Client: The target is GldD, a gliding motility-associated lipoprotein from an unclassified Prevotella. How can a binder cover a site that mixes aromatic rings, charged side chains and exposed backbone without burying polar groups unpaired?

Target sequence: MPRPEGYPRIALYEAVYRSDSIGPVIFESNAGTAVTERRQGADGTGWLTLAYPRYGATLYLTASPATASTLGGIIDNRLERISLNIGGATTELTELTGKGGWHGRVTLTPSGSATPLQILATSPRGDCVVSGALFLEGAATATSPDSLAPALEAVRDDLIHAVNALR

Starting 87-residue minibinder: SEEDFTEEEREKFVERFLNLAEEFGPINEEERKKLKELATKLGKLGPKELRKILKKNLPPSFSMLNAIIDAAIAEIERERRERERRR

Predicted structure:
């Protein structure tokens, strides 16, 4: 039985966005997500948590202040985290410089990870790093990789949009 | 997956817990030490008791902890399945 055109097994959110703050940073979130937590620390660190309920997934984002002396360590630590998460699995890497001058990386690991998507972006002045990961719920982790692939690609596209829109 | 963690798996659980915790942002050395102590205690409980913790209706401030625990268990269980397939 052929699949009807335009009806994926998991209904995707439209590519429509809203602005959310993460500390001093403006992040464009998929309009279909729900903000389940937003916090700001005294040191300027910001946290934003976005639920993708249809996908059984939650995106956890952090904006971390950086200085010339700490920036390299923050970036190296995040790249090490991504490498450990990949563990030799096939990954899809997208790198870009967004319209606001942020340099970003979005990594997708299509199967074998409870955290299949990461974002890492550095502000043009090097004074802030936005980082985050998509966490799959246990039930979503048990879902067939083929069933989740369109949703994960859609979230990857959301994160690519976000790098482009970071300000 | 209902089997208790081996000693090696407890060490892996702690390592994965800390790695996953840093996905939420940088942690300083003091915070890392506290999180390592917590992860060590949680790893000793094993997957059965950890899943009971995940089922509790916890305050929103604990949502990150639940995500980390759930992800760490899932990764250890995946590694068990891969080892069994290679035998």
């Amino acid at each position: 039985m052929p699949r009807p055109e335009g009806y994926p097994r998991i209904a995707l959110y439209e590519a429509v966005y809203r602005s959310d703050s993460i500390g001093p940073v403006i992040f464009e979130s998929n309009a279909g997500t729900a903000v389940t937590e937003r916090r700001q620390g005294a040191d300027g660190t910001g946290w934003l948590t976005l639920a993708y309920p249809r996908y059984g997934a939650t995106l956890y984002l952090t904006a971390s202040p950086a200085t010339a002396s700490t920036l390299g360590g923050i970036i190296d630590n995040r790249l090490e985290r991504i490498s450990l998460n990949i563990g030799g699995a096939t990954t899809e890497l997208t790198e870009l410089t967004g319209k606001g001058g942020w340099h970003g990386r979005v990594t997708l690991t299509p199967s074998g990870s409870a955290t299949p998507l990461q974002i890492l972006a550095t502000s043009p002045r090097g004074d802030c790093v936005v980082s985050g990961a998509l966490f799959l719920e246990g039930a979503a982790t048990a879902t067939s990789p083929d069933s989740l692939a369109p949703a994960l690609e859609a979230v990857r596209d959301d994160l690519i949009h976000a790098v482009n829109a970071l300000r | 997956s209902e089997e208790d963690f081996t000693e090696e798996e407890r060490e892996k659980f702690v390592e994965r817990f800390l790695n996953l915790a840093e996905e939420f942002g940088p942690i300083n050395e003091e915070e890392r030490k506290k999180l390592k102590e917590l992860a060590t205690k949680l790893g000793k409980l094993g997957p059965k008791e950890l899943r009971k913790i995940l089922k509790k209706n916890l305050p929103p401030s604990f949502s990150m902890l639940n995500a980390i625990i759930d992800a760490a268990i899932a990764e250890i269980e995946r590694e068990r399945r891969e080892r069994e397939r290679r035998r």

Consultant: Each side chain has to suit its own patch. We can compare each mutant with the baseline, the best design so far. All structures and binding changes here are computed, with none measured at the bench.

Client: In binder helix 1, F24 rests against target Y60 and F135 and makes a backbone hydrogen bond to T62. In helix 4, E75 touches target A114. Would F24→H/E75→K hurt binding?

Consultant: Yes, it's predicted to hurt. No reliable bound arrangement emerges. Histidine may be too polar for that aromatic patch, but either swap could be responsible.

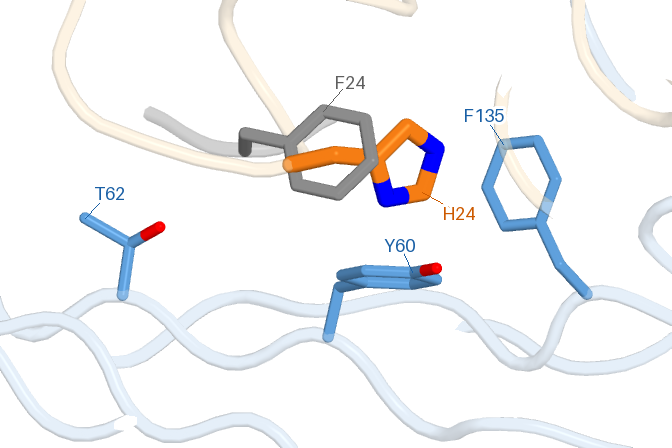
F24→H near target Y60, T62 and F135, with the old side chain gray, the new one orange and target residues blue. Here and below, any dashes link polar atoms that lie close in one sampled model; the discussion ignores those that don't recur across predictions.

Client: In helix 4, M64 lies against target Y60, and A74 grazes target T141. Does M64→K/A74→V improve on the baseline?

Consultant: Yes, predicted binding improves, and both swaps carry forward. K64 keeps the Y60 contact and forms a salt bridge with target E37, despite the target's positive R39 nearby. V74 meets target A114, A139 and A140. Charge pairing and fuller packing may both contribute.

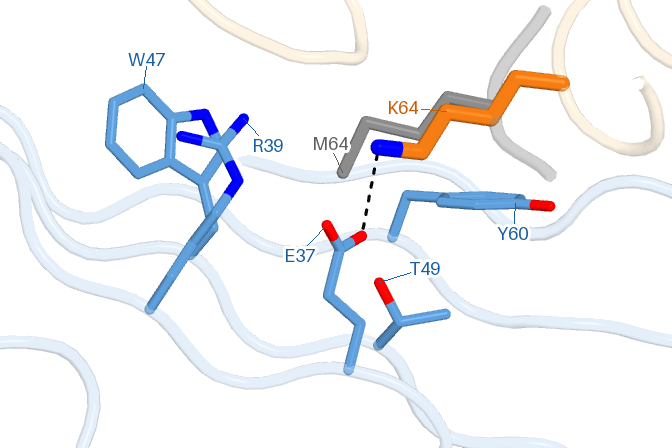
M64→K with target E37, R39 and Y60.

Client: Binder E7 has no lasting target contact, while V74 sits on those three alanines. What is the impact of E7→P/V74→I?

Consultant: Negligible, most likely, so the baseline stays. P7 also finds no steady partner, and I74 touches the same alanines, suggesting that its extra carbon adds little.

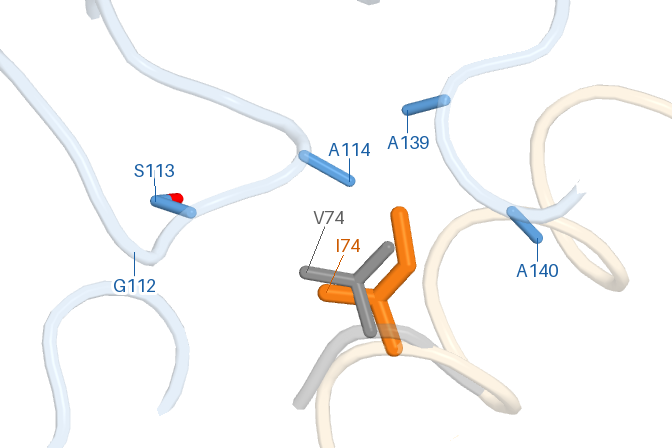
V74→I with target A114, A139 and A140.

Client: Binder L20 leans on target F135. Does changing it along with that alanine-facing valine, in L20→A/V74→R, damage the interface?

Consultant: Yes, binding likely suffers badly. The binder has no convincing placement. Alanine may leave F135 less covered, and arginine may crowd a small nonpolar patch.

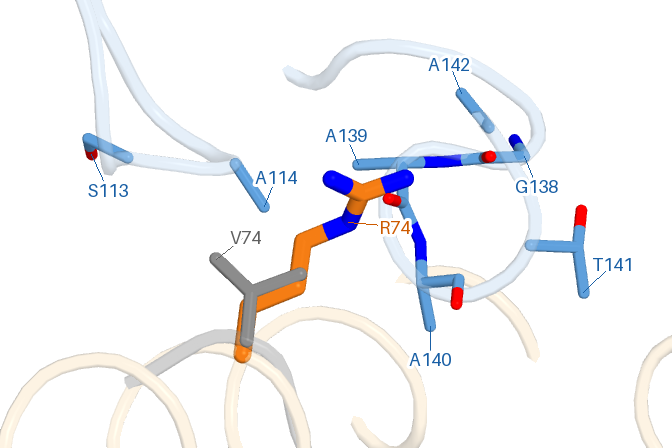
V74→R laid onto the baseline's pose, near target A114, A139 and A140.

Client: Binder N19 touches target R81 and L84 and hydrogen-bonds to N85. Binder R78 bonds to the target backbone at N85, I86 and G112. Does N19→S/R78→D lose affinity?

Consultant: Yes, predicted affinity drops sharply, leaving no trustworthy complex. Aspartate cannot donate hydrogen bonds to backbone carbonyls as arginine does, a plausible cause, though shortening residue 19 may matter too.

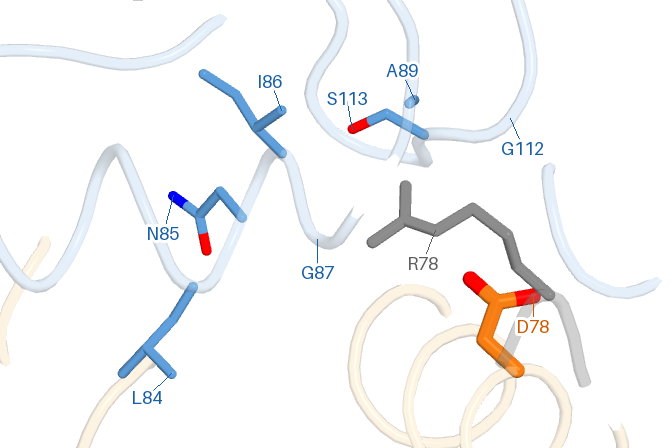
R78→D with target N85, I86 and G112.

Client: Binder E75 only brushes target L84, N85 and T115. Would E75→A hurt?

Consultant: No, likely no real effect, and the baseline stands. A75 makes no steady contact, and binder A71 slips off target F135. The glutamate seems to contribute little.

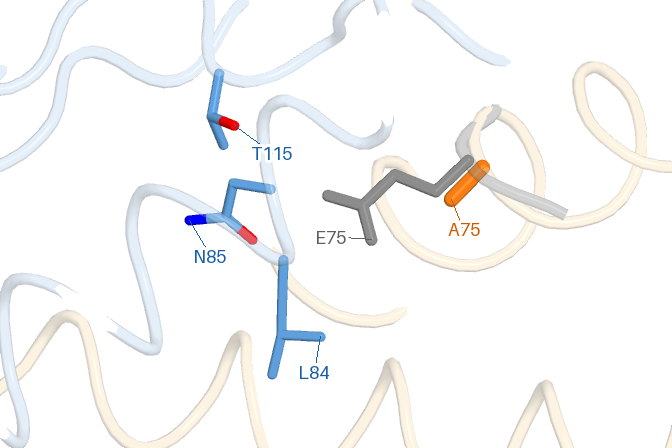
E75→A with target L84, N85 and T115.

Client: In helix 4, A67 sits against target F135. Does A67→Y bind better than the baseline?

Consultant: No, predicted binding declines steeply. There is no dependable structure to inspect, but the helix probably lies too close to the target to admit a ring here.

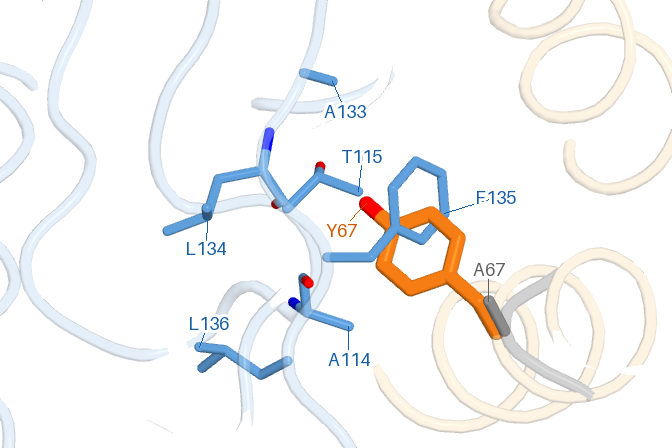
A67→Y laid onto the baseline's pose, near target L134, F135 and L136.

Client: One turn along, binder D70 touches target G138, A139 and A140 and hydrogen-bonds to their backbone. How would you describe the impact of D70→N?

Consultant: Positive, most likely, and it joins the baseline. N70 bonds to the backbone of target L136 instead, while binder R16 replaces N19 in bonding to target N85. An amide can donate as well as accept hydrogen bonds and costs less to bury than a charge, which may explain the gain.

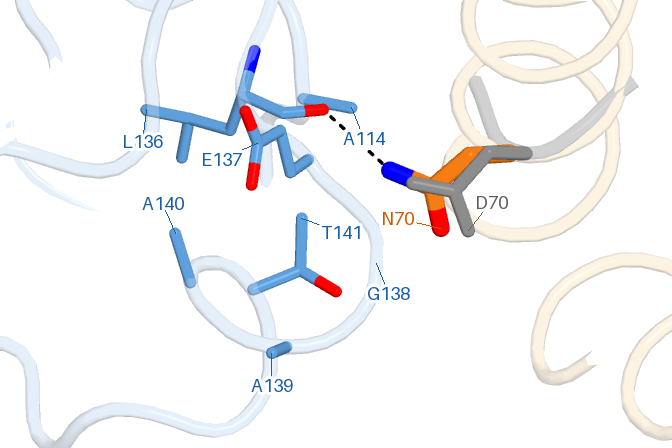
D70→N with target L136, G138, A139 and A140.

Client: Binder L20 contacts target F135, and binder E22 holds target R81 through a salt bridge and a backbone hydrogen bond. Does L20→F/E22→N damage the interface?

Consultant: Yes, binding likely suffers greatly. F20 reaches target N85 and T115 as well as F135, but N22 merely touches R81. The lost charge pair or the ring's bulk may outweigh the added contact.

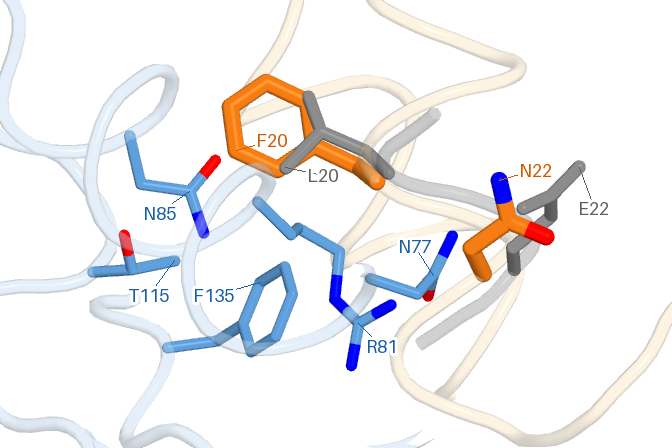
L20→F/E22→N with target R81, N85, T115 and F135.

Client: Binder E23 lies against target R81 and F135 and hydrogen-bonds to N85. Binder A71 also meets F135. Does E23→G/A71→S lose affinity?

Consultant: Yes, a large loss is expected, with no clear docking position. Glycine removes the side chain behind those contacts and may loosen helix 1, though serine's share is unknown.

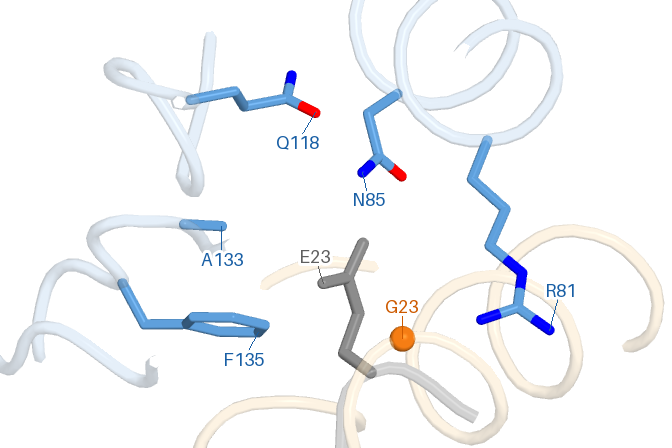
E23→G with target R81, N85 and F135.

Client: Binder V74 now nestles against target S113, A114 and T141. Would V74→D hurt?

Consultant: Yes, it's predicted to hurt severely, and no credible complex forms. This patch accepts valine and isoleucine, so burying an unpaired charge is the likely problem.

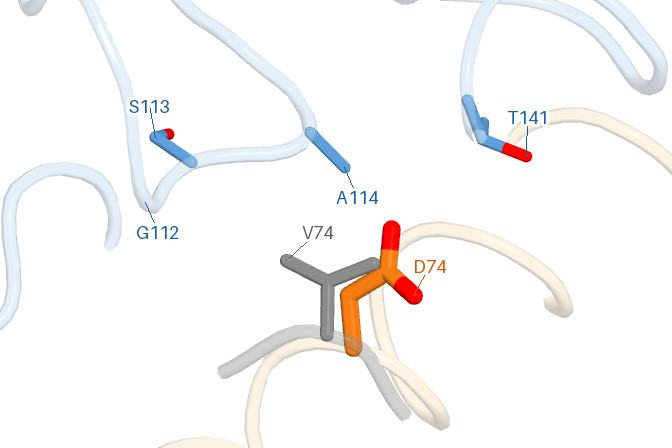
V74→D with target S113, A114 and T141.

Client: Binder E22 pairs with target R81, and binder A67 touches target F135. Does E22→D/A67→S improve binding?

Consultant: No, predicted binding is on a par, so the baseline is unchanged. S67 adds a hydrogen bond to target Y60, while the shorter D22 touches R81 without the salt bridge. A gain and a loss may cancel.

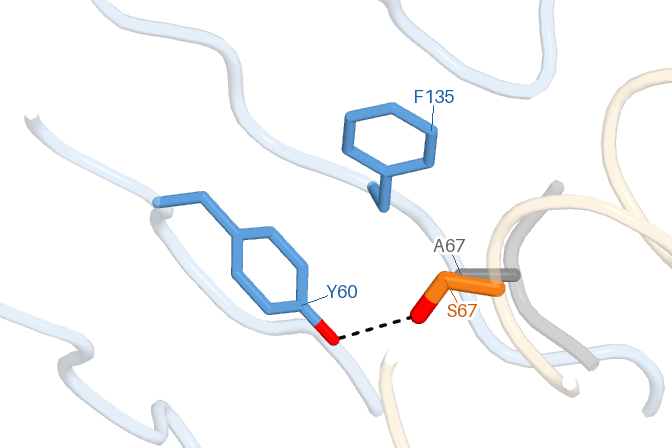
A67→S with target Y60 and F135.

Client: Binder K64 bridges to target E37 and rests on Y60, close to R39. What is the impact of reverting it, K64→M?

Consultant: Negative, most likely. Methionine keeps the Y60 contact but gives up the salt bridge. This isolates the lysine's benefit and suggests that attraction to E37 outweighs repulsion from R39.

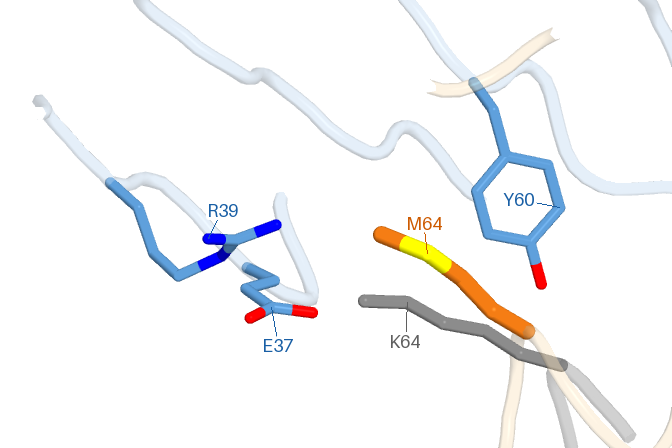
K64→M with target E37, R39 and Y60.

Client: Binder F24 covers target Y60 and F135, with a backbone hydrogen bond to W47. Binder R78 bonds to the backbone of target G112. Does F24→Y/R78→A damage the interface?

Consultant: Yes, binding likely suffers heavily, and the binder's position becomes uncertain. The added hydroxyl, the missing arginine or both could be at fault.

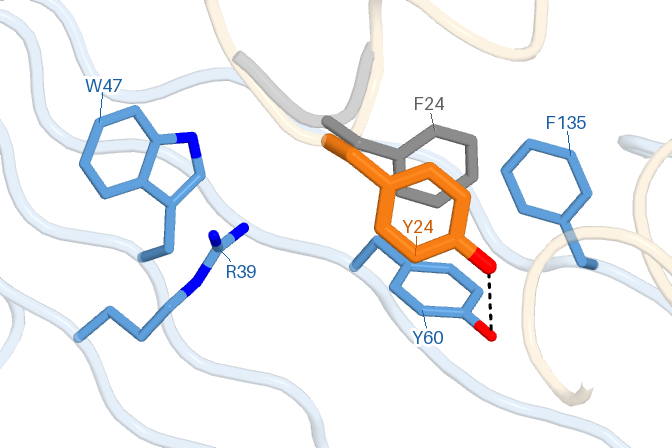
F24→Y with target R39, W47, Y60 and F135.

Client: Back at binder A67, against target F135, does A67→S alone lose affinity?

Consultant: No, it gains predicted affinity and enters the baseline. Serine keeps the F135 contact and hydrogen-bonds to target Y60, as does the backbone of binder S63. It seems small enough to fit where tyrosine does not. This also suggests that E22→D offsets its benefit in the earlier pair.

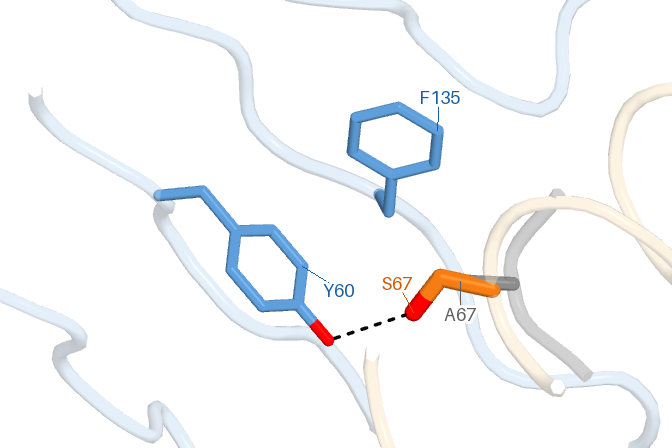
A67→S beside target Y60 and F135.

Client: With binder F24 still on target Y60 and F135, would F24→Y alone hurt?

Consultant: Yes, it's predicted to hurt a great deal, with no well-defined bound arrangement. One hydroxyl is enough, perhaps because it finds neither room nor a partner among those rings.

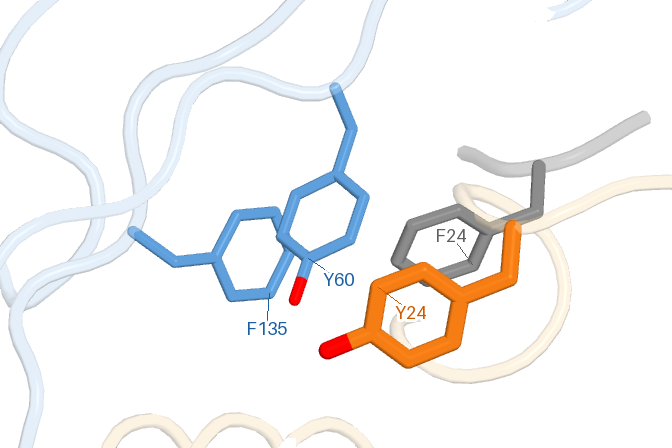
F24→Y with target Y60 and F135.

Client: Binder L20 and F24 share target F135, and F24 also contacts target Y60 and W47. Does L20→H/F24→M improve on the baseline?

Consultant: Yes, modelled binding improves, and both swaps are kept. H20 stays on F135, and M24 on both Y60 and F135. Binder P26 now meets target W47 and binder S63 hydrogen-bonds to target E137, although the E22 salt bridge disappears. Flexible, nonpolar methionine may let the interface settle differently, but neither swap can take sole credit.

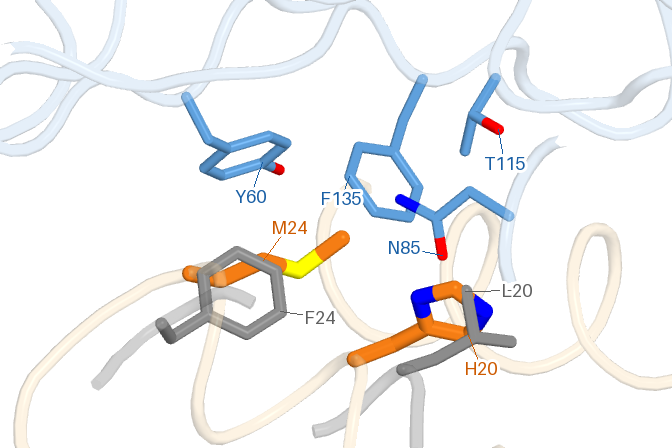
L20→H/F24→M with target Y60, N85, T115 and F135.

Client: Binder E23 touches target R81 and F135 and hydrogen-bonds to N85. Does E23→M lose affinity?

Consultant: Yes, affinity is predicted to fall. M23 touches target N85, T115, Q118, A133 and F135, but both it and binder R16 lack the former hydrogen bonds to N85. Broader packing apparently cannot replace that polar pairing.

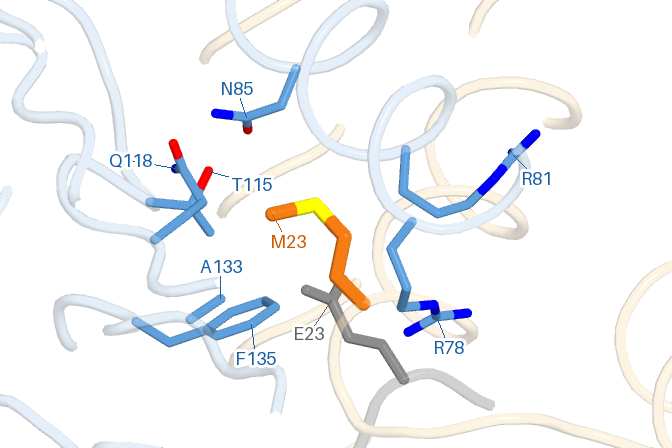
E23→M with target R81, N85, Q118 and F135.

Client: Which design comes out best overall?

Consultant: The one carrying L20→H/F24→M/M64→K/A67→S/D70→N/A74→V. Its predicted binding is far better than the starting design's, and its interface is modelled with confidence.

Final sequence: SEEDFTEEEREKFVERFLNHAEEMGPINEEERKKLKELATKLGKLGPKELRKILKKNLPPSFSKLNSIINAAIVEIERERRERERRR

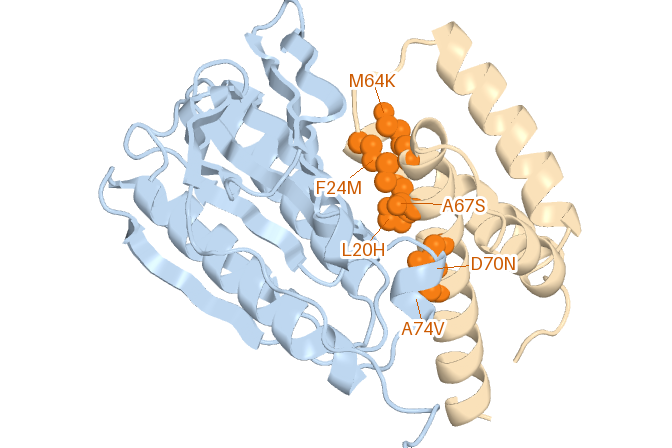
The whole final complex, with the target pale blue, the binder pale orange and side chains that differ from the start as orange spheres.

Client: What does this target want from a binder?

Consultant: The predictions favor a snug cover over target F135, supplied by binder H20, E23, M24, S67 and A71, with M24 also on target Y60. Position 24 suits a nonpolar side chain and 67 a small one. Serine does best there, though its hydrogen bond to Y60 is absent from the final model. Position 74 suits valine or isoleucine against target A114.

Around that core, they favor matched polar groups: lysine at 64 for target E37, glutamate at 23 for target N85, and a neutral amide at 70 for the target backbone near L136. Arginine at 78 probably helps by bonding to the target backbone at N85, I86 and G112, though no mutant changes it alone.

They disfavor tyrosine at 24 or 67, aspartate at 74, and trading the polar partners at 23 or 64 for nonpolar contact alone.